The target is a bacterial 8-oxo-dGTP diphosphatase: MNPVKKVYAYVVRYVEGEPQILTLQPLENLSDLRVPRRILKNQEDTYSSVLQEVKDQTGIEEFEDMTFVTDDLWKSEDGNLYHRFFYRLVTADESGEVSDSDDFHMQWISREEQVPFQEGYGDYISRVF

The starting binder is a nanobody of 125 residues: EVQLQASGGGFVQPGGSLRLSCAASGYTRSILAMGWFRQAPGKEREFVSAIFRSGSAITYYADSVKGRFTISRDNSKNTVYLQMNSLRAEDTATYYCAPSSDPGDVSDPGLYAYWGQGTQVTVSS

The predicted pose of the binder on its target:
């Protein structure tokens, strides 16, 4: 069985030279943070899929930089096996505001903030801060 | 400039086995995956299998070959292998290997910029 593909986006902005990452806090439980991510169907391209997911979740469409961070094989706590792809996307909008969605509170987190991520979302965040 | 050498093709009876090899030379540090594709006369090139370079060596297979074909690699030789068992007449094709440095959909022929010379596999009684 081919593994299921999953993409994650670390959306980064710089404020006075210091990086911040965009996080999504579920409104339903208001505790653990996510980043944009998508489970892919067969034939879907990871590069275009992660861009579409960031646009769908946040409305951000323009980036100064986009780099592939890494991939891995990962087993969720539910036992599902994923081939994960992580991307770094840099925006130029250091004063930009991202509106909340129906499901998430959107917030920019600095490196100094010690915030809890849901399982798997923070695994490579140190490579983009 | 990556150079690819596919080999190991031949004639085999139905139910037989062959092992194909794809040796890559040149500057290979940027290669993320290697794919096998095949093309029969008058048909479009179709995905067979792919293997990622990452430490887990994650593998992908077309449904038509699952359970019969096994892709593997030898990092010390920069070589990818395709073990083909239980061969059928419909497996008759020219088999191509190709590298990708794009982490996109490895089953998409458009992901691959370079195609080596193919090796012919003919399955016939």
């Amino acid at each position: 069985m081919n593994p299921v593909k999953k993409v994650y986006a670390y959306v980064v902005r710089y404020v006075e030279g210091e990086p911040q990452i965009l996080t999504l806090q579920p409104l339903e439980n208001l505790s653990d943070l996510r980043v944009p991510r998508r489970i892919l169907k067969n034939q879907e391209d990871t590069y275009s899929s992660v861009l579409q997911e960031v646009k769908d979740q946040t409305g951000i469409e323009e980036f100064e930089d986009m780099t592939f961070v890494t991939d891995d094989l990962w087993k969720s706590e539910d036992g599902n096996l994923y081939h994960r792809f992580f991307y770094r996307l840099v925006t130029a909008d250091e004063s930009g505001e991202v509106s909340d969605s129906d499901d998430f509170h959107m917030q920019w987190i600095s490196r100094e903030e010690q915030v809890p991520f849901q399982e798997g979302y923070g695994d490579y965040i140190s490579r983009v801060f | 400039e990556v150079q690819l050498q596919a080999s190991g093709g031949g004639f085999v009876q139905p139910g037989g086995s062959l092992r194909l090899s794809c040796a890559a030379s040149g500057y290979t540090r940027s290669i993320l995956a290697m794919g096998w594709f095949r093309q029969a006369p008058g048909k479009e090139r179709e995905f067979v299998s792919a293997i990622f370079r990452s430490g887990s060596a994650i593998t992908y297979y077309a449904d038509s070959v699952k359970g019969r074909f096994t892709i593997s690699r030898d990092n010390s030789k920069n070589t990818v292998y395709l073990q083909m068992n239980s061969l059928r007449a419909e497996d008759t094709a020219t088999y191509y290997c190709a590298p990708s440095s794009d982490p996109g959909d490895v089953s998409d022929p458009g992901l691959y910029a370079y195609w080596g010379q193919g090796t012919q596999v003919t399955v016939s009684s």

The site lies mainly on the target's strands, which present Lys5, Phe68, Leu73, His83, Phe85 and Tyr87. In the binder's first recognition loop, CDR1, Leu32 rests against target Phe68. CDR2 and the neighbouring framework cover the region around target His83, while CDR3 reaches the aromatic cluster through Pro103 and forms a salt bridge to target Lys5 through Asp105. Residues are numbered sequentially along each chain, not by an antibody scheme. All structures and effects on binding are computed rather than measured.

The first mutant changes binder Leu32 to Arg and Ser56 to Arg, and is predicted to diminish binding. Leu32 lies against target Phe68 and Ser56 against target Leu73, whereas the mutant has no reliable placement on the target. Long, charged side chains probably suit these nonpolar partners poorly, though either change could be responsible. The starting design remains the current lead.

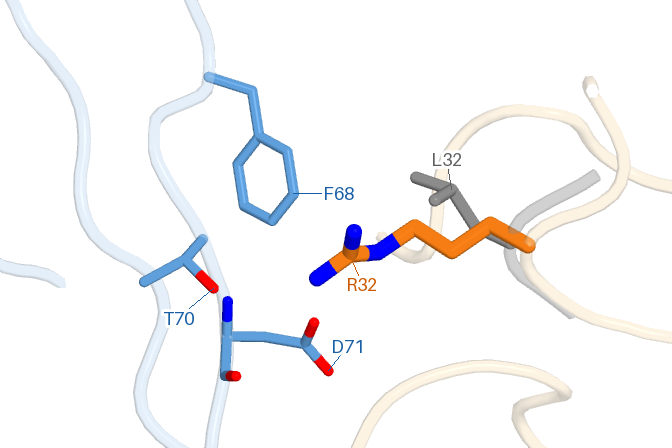
Binder Leu32 to Arg is overlaid on the earlier pose near target Phe68, Thr70 and Asp71, with the old side chain gray, the new one orange and target residues blue. Throughout, dashed lines are the polar contacts of just the one model drawn; a bond that most other predictions lack is treated as absent in the text.

Changing Arg29 to Phe and Leu32 to Asn, both in CDR1, is also predicted to diminish binding. Arg29 has no lasting contact to lose, but Leu32 offers target Phe68 a hydrophobic surface that a small polar amide may not replace. The mutant's orientation is uncertain, and an effect of Phe29 on the loop cannot be excluded.

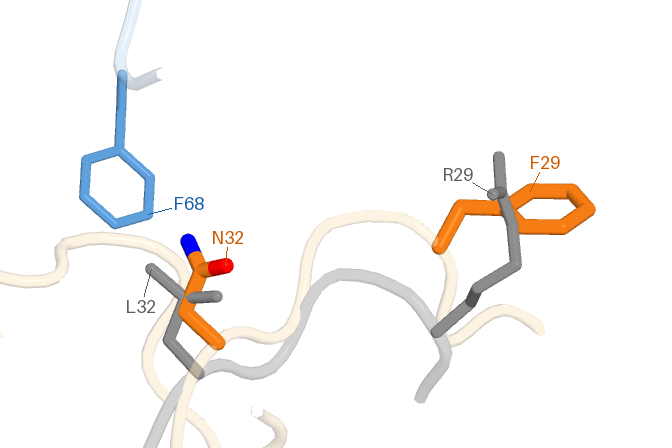
Binder Leu32 to Asn and Arg29 to Phe are shown with target Phe68.

The next mutant combines Phe52 to Trp in CDR2 with Ser107 to Asp in CDR3. Predicted binding diminishes, and the complex is no longer well defined. Phe52 sits against target His83 and Phe85, while Ser107 only grazes target Gln43. The larger indole may crowd the site, but the added charge could also contribute.

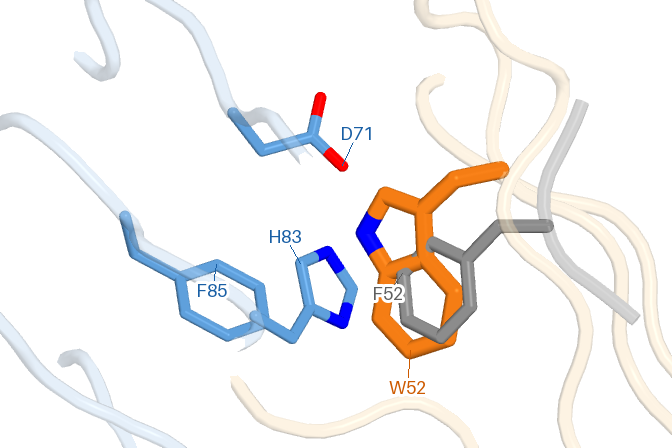
Binder Phe52 to Trp is shown beside target Asp71, His83 and Phe85.

On its own, Pro103 to Trp in CDR3 is predicted to diminish binding. The proline nestles against target Phe68, Phe85 and Tyr87, and its backbone hydrogen bonds to target Thr46. With tryptophan, no dependable arrangement emerges. An aromatic patch need not welcome another aromatic ring: this one may be too large, and the loop also loses proline's backbone restraint.

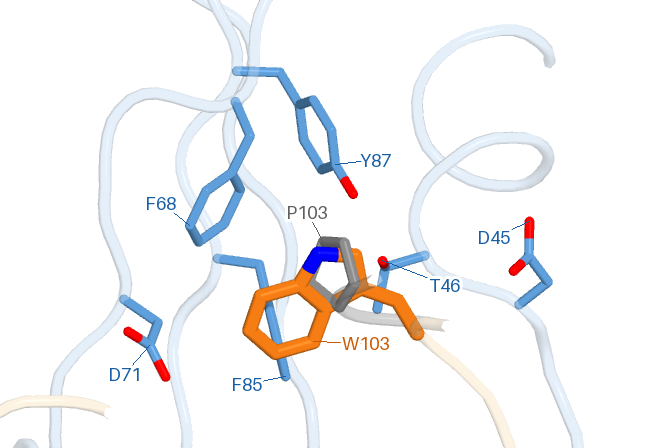
Binder Pro103 to Trp is shown among target Thr46, Phe68, Phe85 and Tyr87.

Asp108 to Asn, further along CDR3, leaves predicted binding essentially unchanged. Neither side chain stays in contact with the target, which plausibly explains why removing the charge matters little here. The change is not carried forward.

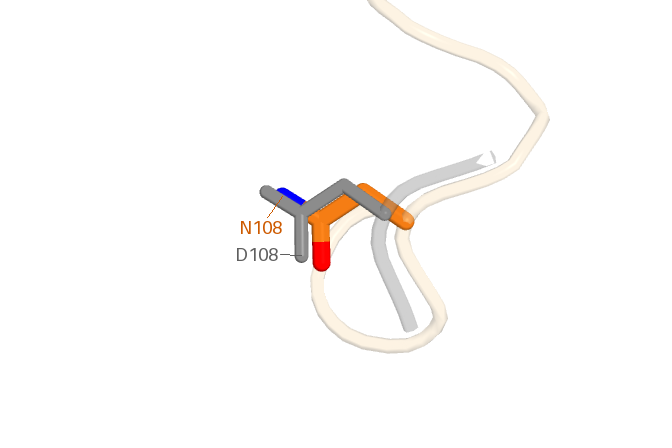
Binder Asp108 to Asn is shown with no target residue close enough to draw.

Binder Pro103 to Leu is predicted to diminish binding. Leucine is hydrophobic and smaller than tryptophan, yet the fit against target Phe68, Phe85 and Tyr87 again gives way to an uncertain placement. Both replacements suggest that nonpolar character is not enough, and that proline's compact ring or its hold on the backbone matters.

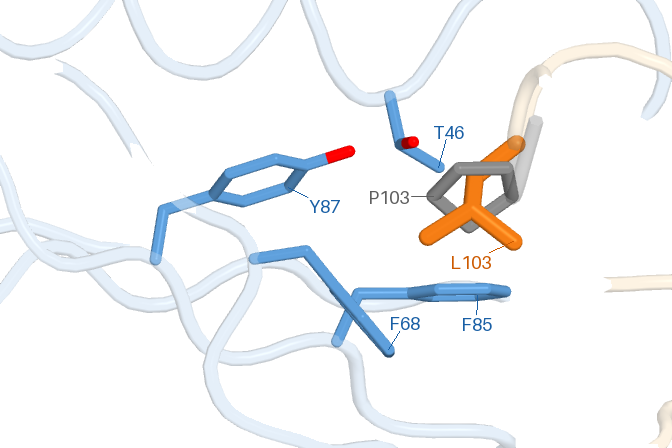
Binder Pro103 to Leu is shown with target Thr46, Phe68, Phe85 and Tyr87.

In CDR2, Ser54 to Arg together with Thr59 to Lys diminishes predicted binding. Ser54 only brushes target Asp71, as Thr59 does target Asn2 and Pro3. An arginine might be expected to pair with that aspartate, but the mutant settles into no clear binding mode. The longer side chains may simply lack room.

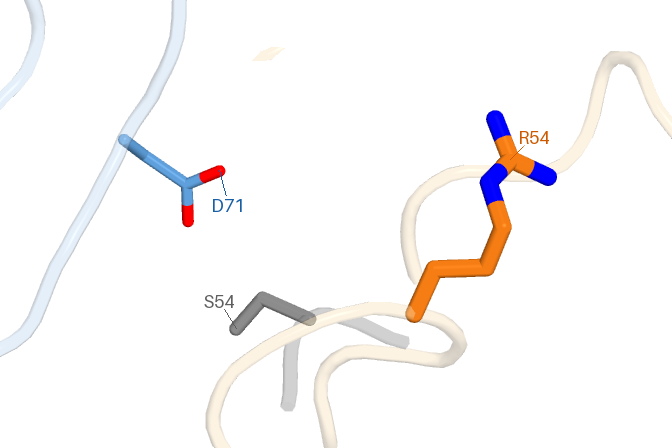
Binder Ser54 to Arg is overlaid on the earlier pose beside target Asp71.

Leu32 to His in CDR1, combined with Gly55 to Glu in CDR2, is predicted to boost binding. His32 keeps the contact with target Phe68 and adds a hydrogen bond to target Tyr47. Its ring offers an aromatic face as well as polar nitrogens, a combination that arginine and asparagine lack. Glu55 forms a salt bridge with target Arg127, where glycine had no regular partner. Either change or both may account for the gain.

The surrounding interface shifts too. Binder Ser56 leaves target Leu73 to lie against target Asp71 and hydrogen bond to it, and binder Asp102 comes up against target Asp45. Binder Ile58 loses its contact with target Pro3, and binder Tyr61 its backbone hydrogen bond to target Asn2. This mutant becomes the current lead.

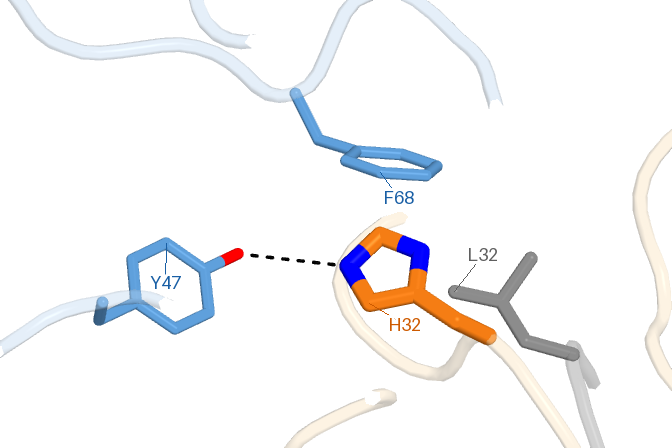
Binder Leu32 to His is shown with target Tyr47 and Phe68.

On this new background, binder Ile58 to Glu with Asp102 to Ser is predicted to diminish binding sharply. Ile58 lies across target Asp72, Leu73 and His83, so glutamate would trade nonpolar packing for a charge near another acid. Asp102, in CDR3, hydrogen bonds to target Thr46 and to the backbone of target Thr46 and Tyr47, a network serine may be too short to maintain. The mutant cannot be placed reliably, and the two effects cannot be separated.

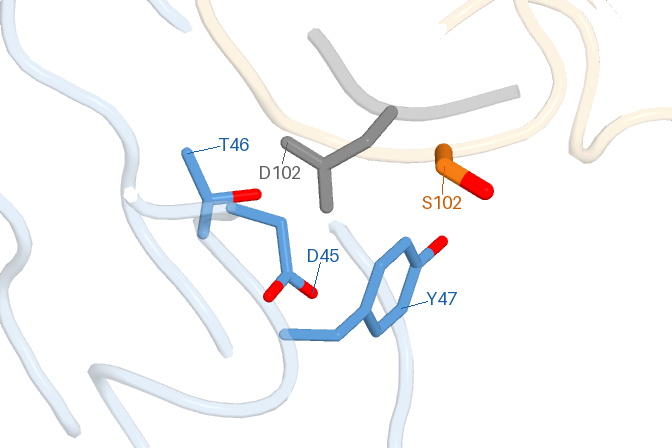
Binder Asp102 to Ser is overlaid on the earlier pose near target Asp45, Thr46 and Tyr47.

The single change of binder Ser56 to Leu greatly diminishes predicted binding. In the current lead, this serine hydrogen bonds to target Asp71; with leucine, the complex becomes ill defined. The likely reason is that a bulky hydrocarbon replaces a small hydrogen bond donor beside a carboxylate.

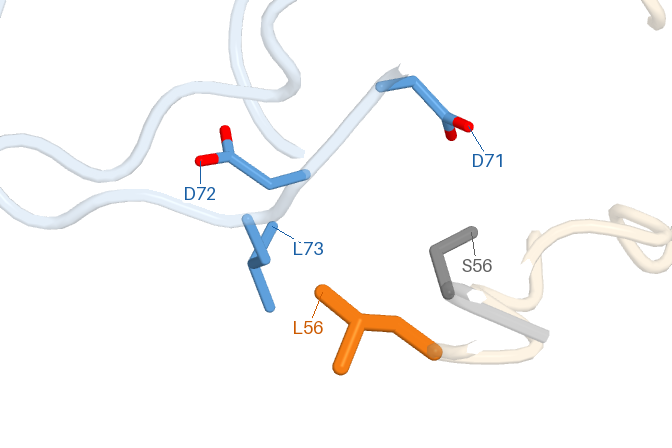
Binder Ser56 to Leu is shown beside target Asp71, Asp72 and Leu73.

A mutant carrying binder Ser54 to Thr and Asp102 to Gly is predicted to diminish binding. Ser54 now hydrogen bonds to target Asp71 in the lead, and threonine keeps the hydroxyl but adds a methyl group that could disturb its approach. Glycine removes the side chain facing target Thr46 and Tyr47 and may loosen CDR3. Either could explain why the mutant's position is unresolved.

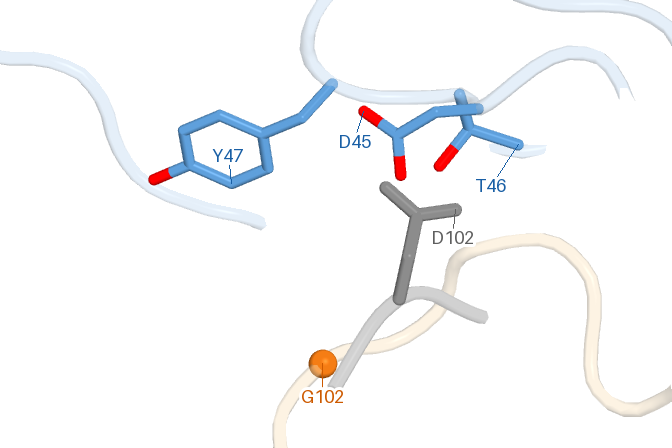
Binder Asp102 to Gly is shown with target Asp45, Thr46 and Tyr47.

Asp102 to Glu and Val106 to Ile each add a carbon to CDR3, and together they are predicted to diminish binding severely. Val106 only skims target Lys5, so suspicion falls more on position 102, where a longer side chain could carry the carboxylate past its partners at target Thr46 and Tyr47. With both changes present and no trustworthy mutant complex, this remains an inference.

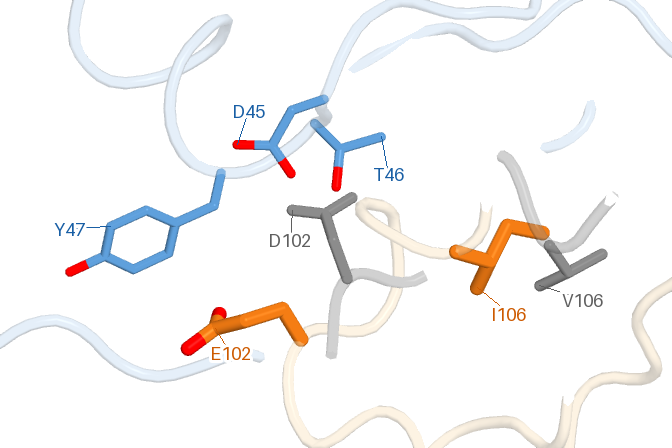
Binder Asp102 to Glu and Val106 to Ile are shown with target Asp45, Thr46 and Tyr47.

Reversing two binder charges, Glu55 to Lys and Asp102 to Lys, strongly diminishes predicted binding. Asp102 sits near the like charge of target Asp45, so lysine might seem a better match. Lysine cannot accept hydrogen bonds as aspartate does, however, and at position 55 it would face target Arg127 with a positive charge. These costs probably outweigh any relief, and no convincing complex results.

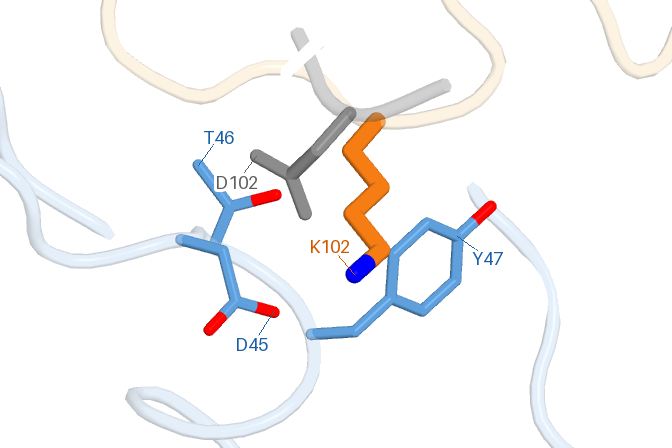
Binder Asp102 to Lys is overlaid on the earlier pose beside target Asp45, Thr46 and Tyr47.

Phe52 to Met, alone in CDR2, is predicted to boost binding. Phenylalanine contacts target His83 and Phe85, whereas methionine keeps His83 and exchanges Phe85 for target Asp71. Binder Pro103 also stops resting on target Thr46. The gain may reflect fit more than added contact, with a slender, flexible chain adapting better than a rigid ring. That reading agrees with the earlier mutant containing Trp52. Met52 joins His32 and Glu55 in the current lead.

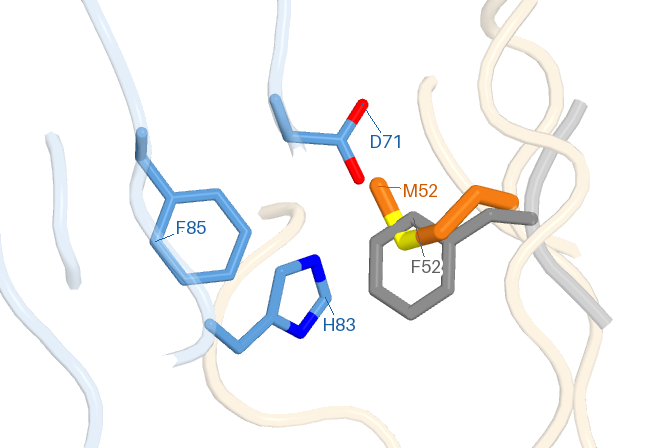
Binder Phe52 to Met is shown with target Asp71, His83 and Phe85.

Predicted binding diminishes steeply when binder Ser54 to Lys is paired with Gly104 to Glu. Ser54 hydrogen bonds to target Asp71, and the backbone of Gly104 to target Lys5. Both new charges complement those partners on paper, yet the mutant finds no definite orientation. Perhaps these positions lie too close to the target for long side chains, or the loop needs glycine's backbone freedom.

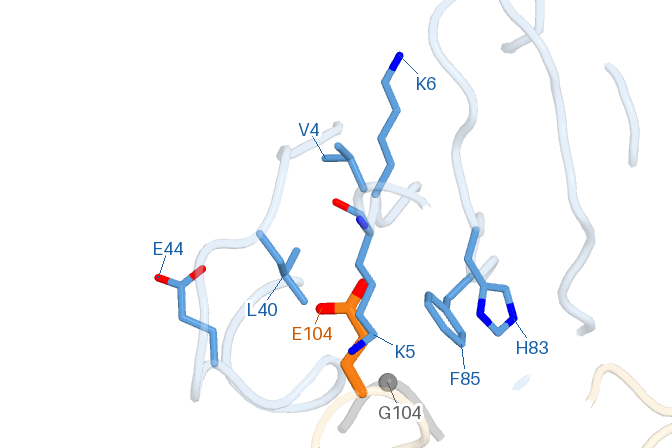
Binder Gly104 to Glu is overlaid on the earlier pose among target Lys5, Glu44, His83 and Phe85.

Within CDR3, Asp102 to Lys with Asp105 to Leu is predicted to diminish binding greatly. Asp105, which formed a salt bridge in the starting design, now makes only glancing contact with target Lys5, Gln43 and Glu44. Loss of the Asp102 hydrogen bonds to target Thr46 and Tyr47 is thus the likelier cause, although the mutant's geometry is uncertain and the leucine may share responsibility.

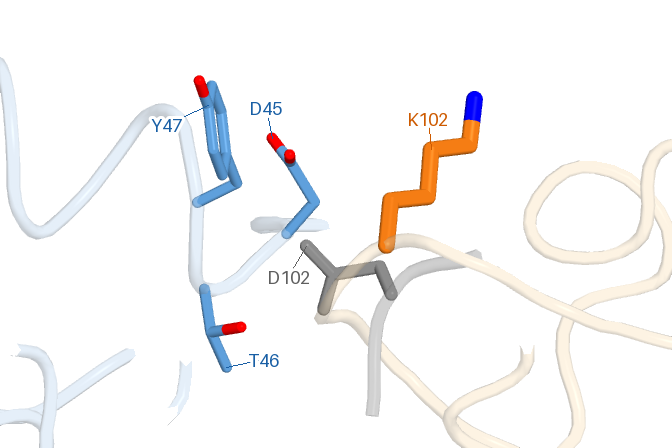
Binder Asp102 to Lys is laid onto the earlier pose with target Asp45, Thr46 and Tyr47.

Changing Asp105 to Thr and Asp108 to Asn in the same loop is predicted to boost binding. Thr105 grazes target Lys5, Gln43 and Glu44 as aspartate did, and now target Asp45 too, while binder residue 108 brushes target Gln43 before and after. These contacts do not explain the gain. Less negative charge near the target's acidic loop may help. Asp108 to Asn alone was neutral, but on a different background, so neither change can take sole credit. Both are kept.

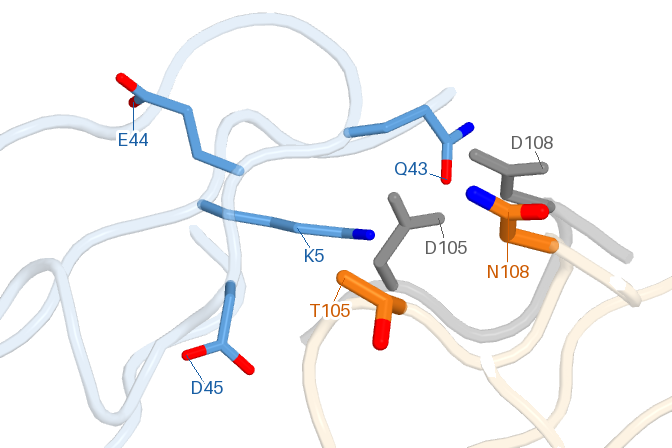
Binder Asp105 to Thr and Asp108 to Asn are shown with target Lys5, Gln43, Glu44 and Asp45.

This mutant is the best design overall, carrying Leu32 to His, Phe52 to Met, Gly55 to Glu, Asp105 to Thr and Asp108 to Asn. It is predicted to bind far better than the starting nanobody, although confidence in its modelled interface is only moderate.

Its sequence is: EVQLQASGGGFVQPGGSLRLSCAASGYTRSIHAMGWFRQAPGKEREFVSAIMRSESAITYYADSVKGRFTISRDNSKNTVYLQMNSLRAEDTATYYCAPSSDPGTVSNPGLYAYWGQGTQVTVSS

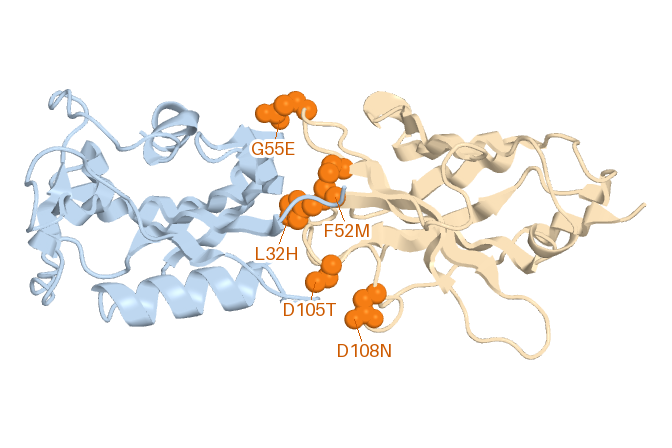
The final complex shows the target in pale blue and the binder in pale orange, with side chains that differ from the start as orange spheres.

Against this target, the predictions favor modestly sized side chains on the strands, supported by well-placed polar groups. Binder His32 serves both target Phe68 and Tyr47, flexible Met52 fits against target Asp71 and His83, and compact Pro103 meets target Phe68 and Phe85. Binder Ile58 and Tyr60 complete the packing around target His83, to which the tyrosine also hydrogen bonds. The favored polar groups are small hydroxyl side chains at binder positions 54 and 56 for target Asp71, an acid at 55 for target Arg127 and Thr70, and the glycine backbone at 104 for target Lys5. Aspartate appears worth keeping at binder position 102, facing target Thr46 and Tyr47, despite the like charge nearby: every mutant replacing it fares worse, though each carries a second change.

At the edge of the interface, the predictions favor the neutral polar pair of binder Thr105 and Asn108. They disfavor large hydrophobic replacements for binder Ser56 and Pro103. On the less direct evidence of paired changes, they also argue against a larger ring at 52 and long charged side chains at 32, 54, 56, 58, 102 and 104, even where an opposite charge on the target seems to invite one.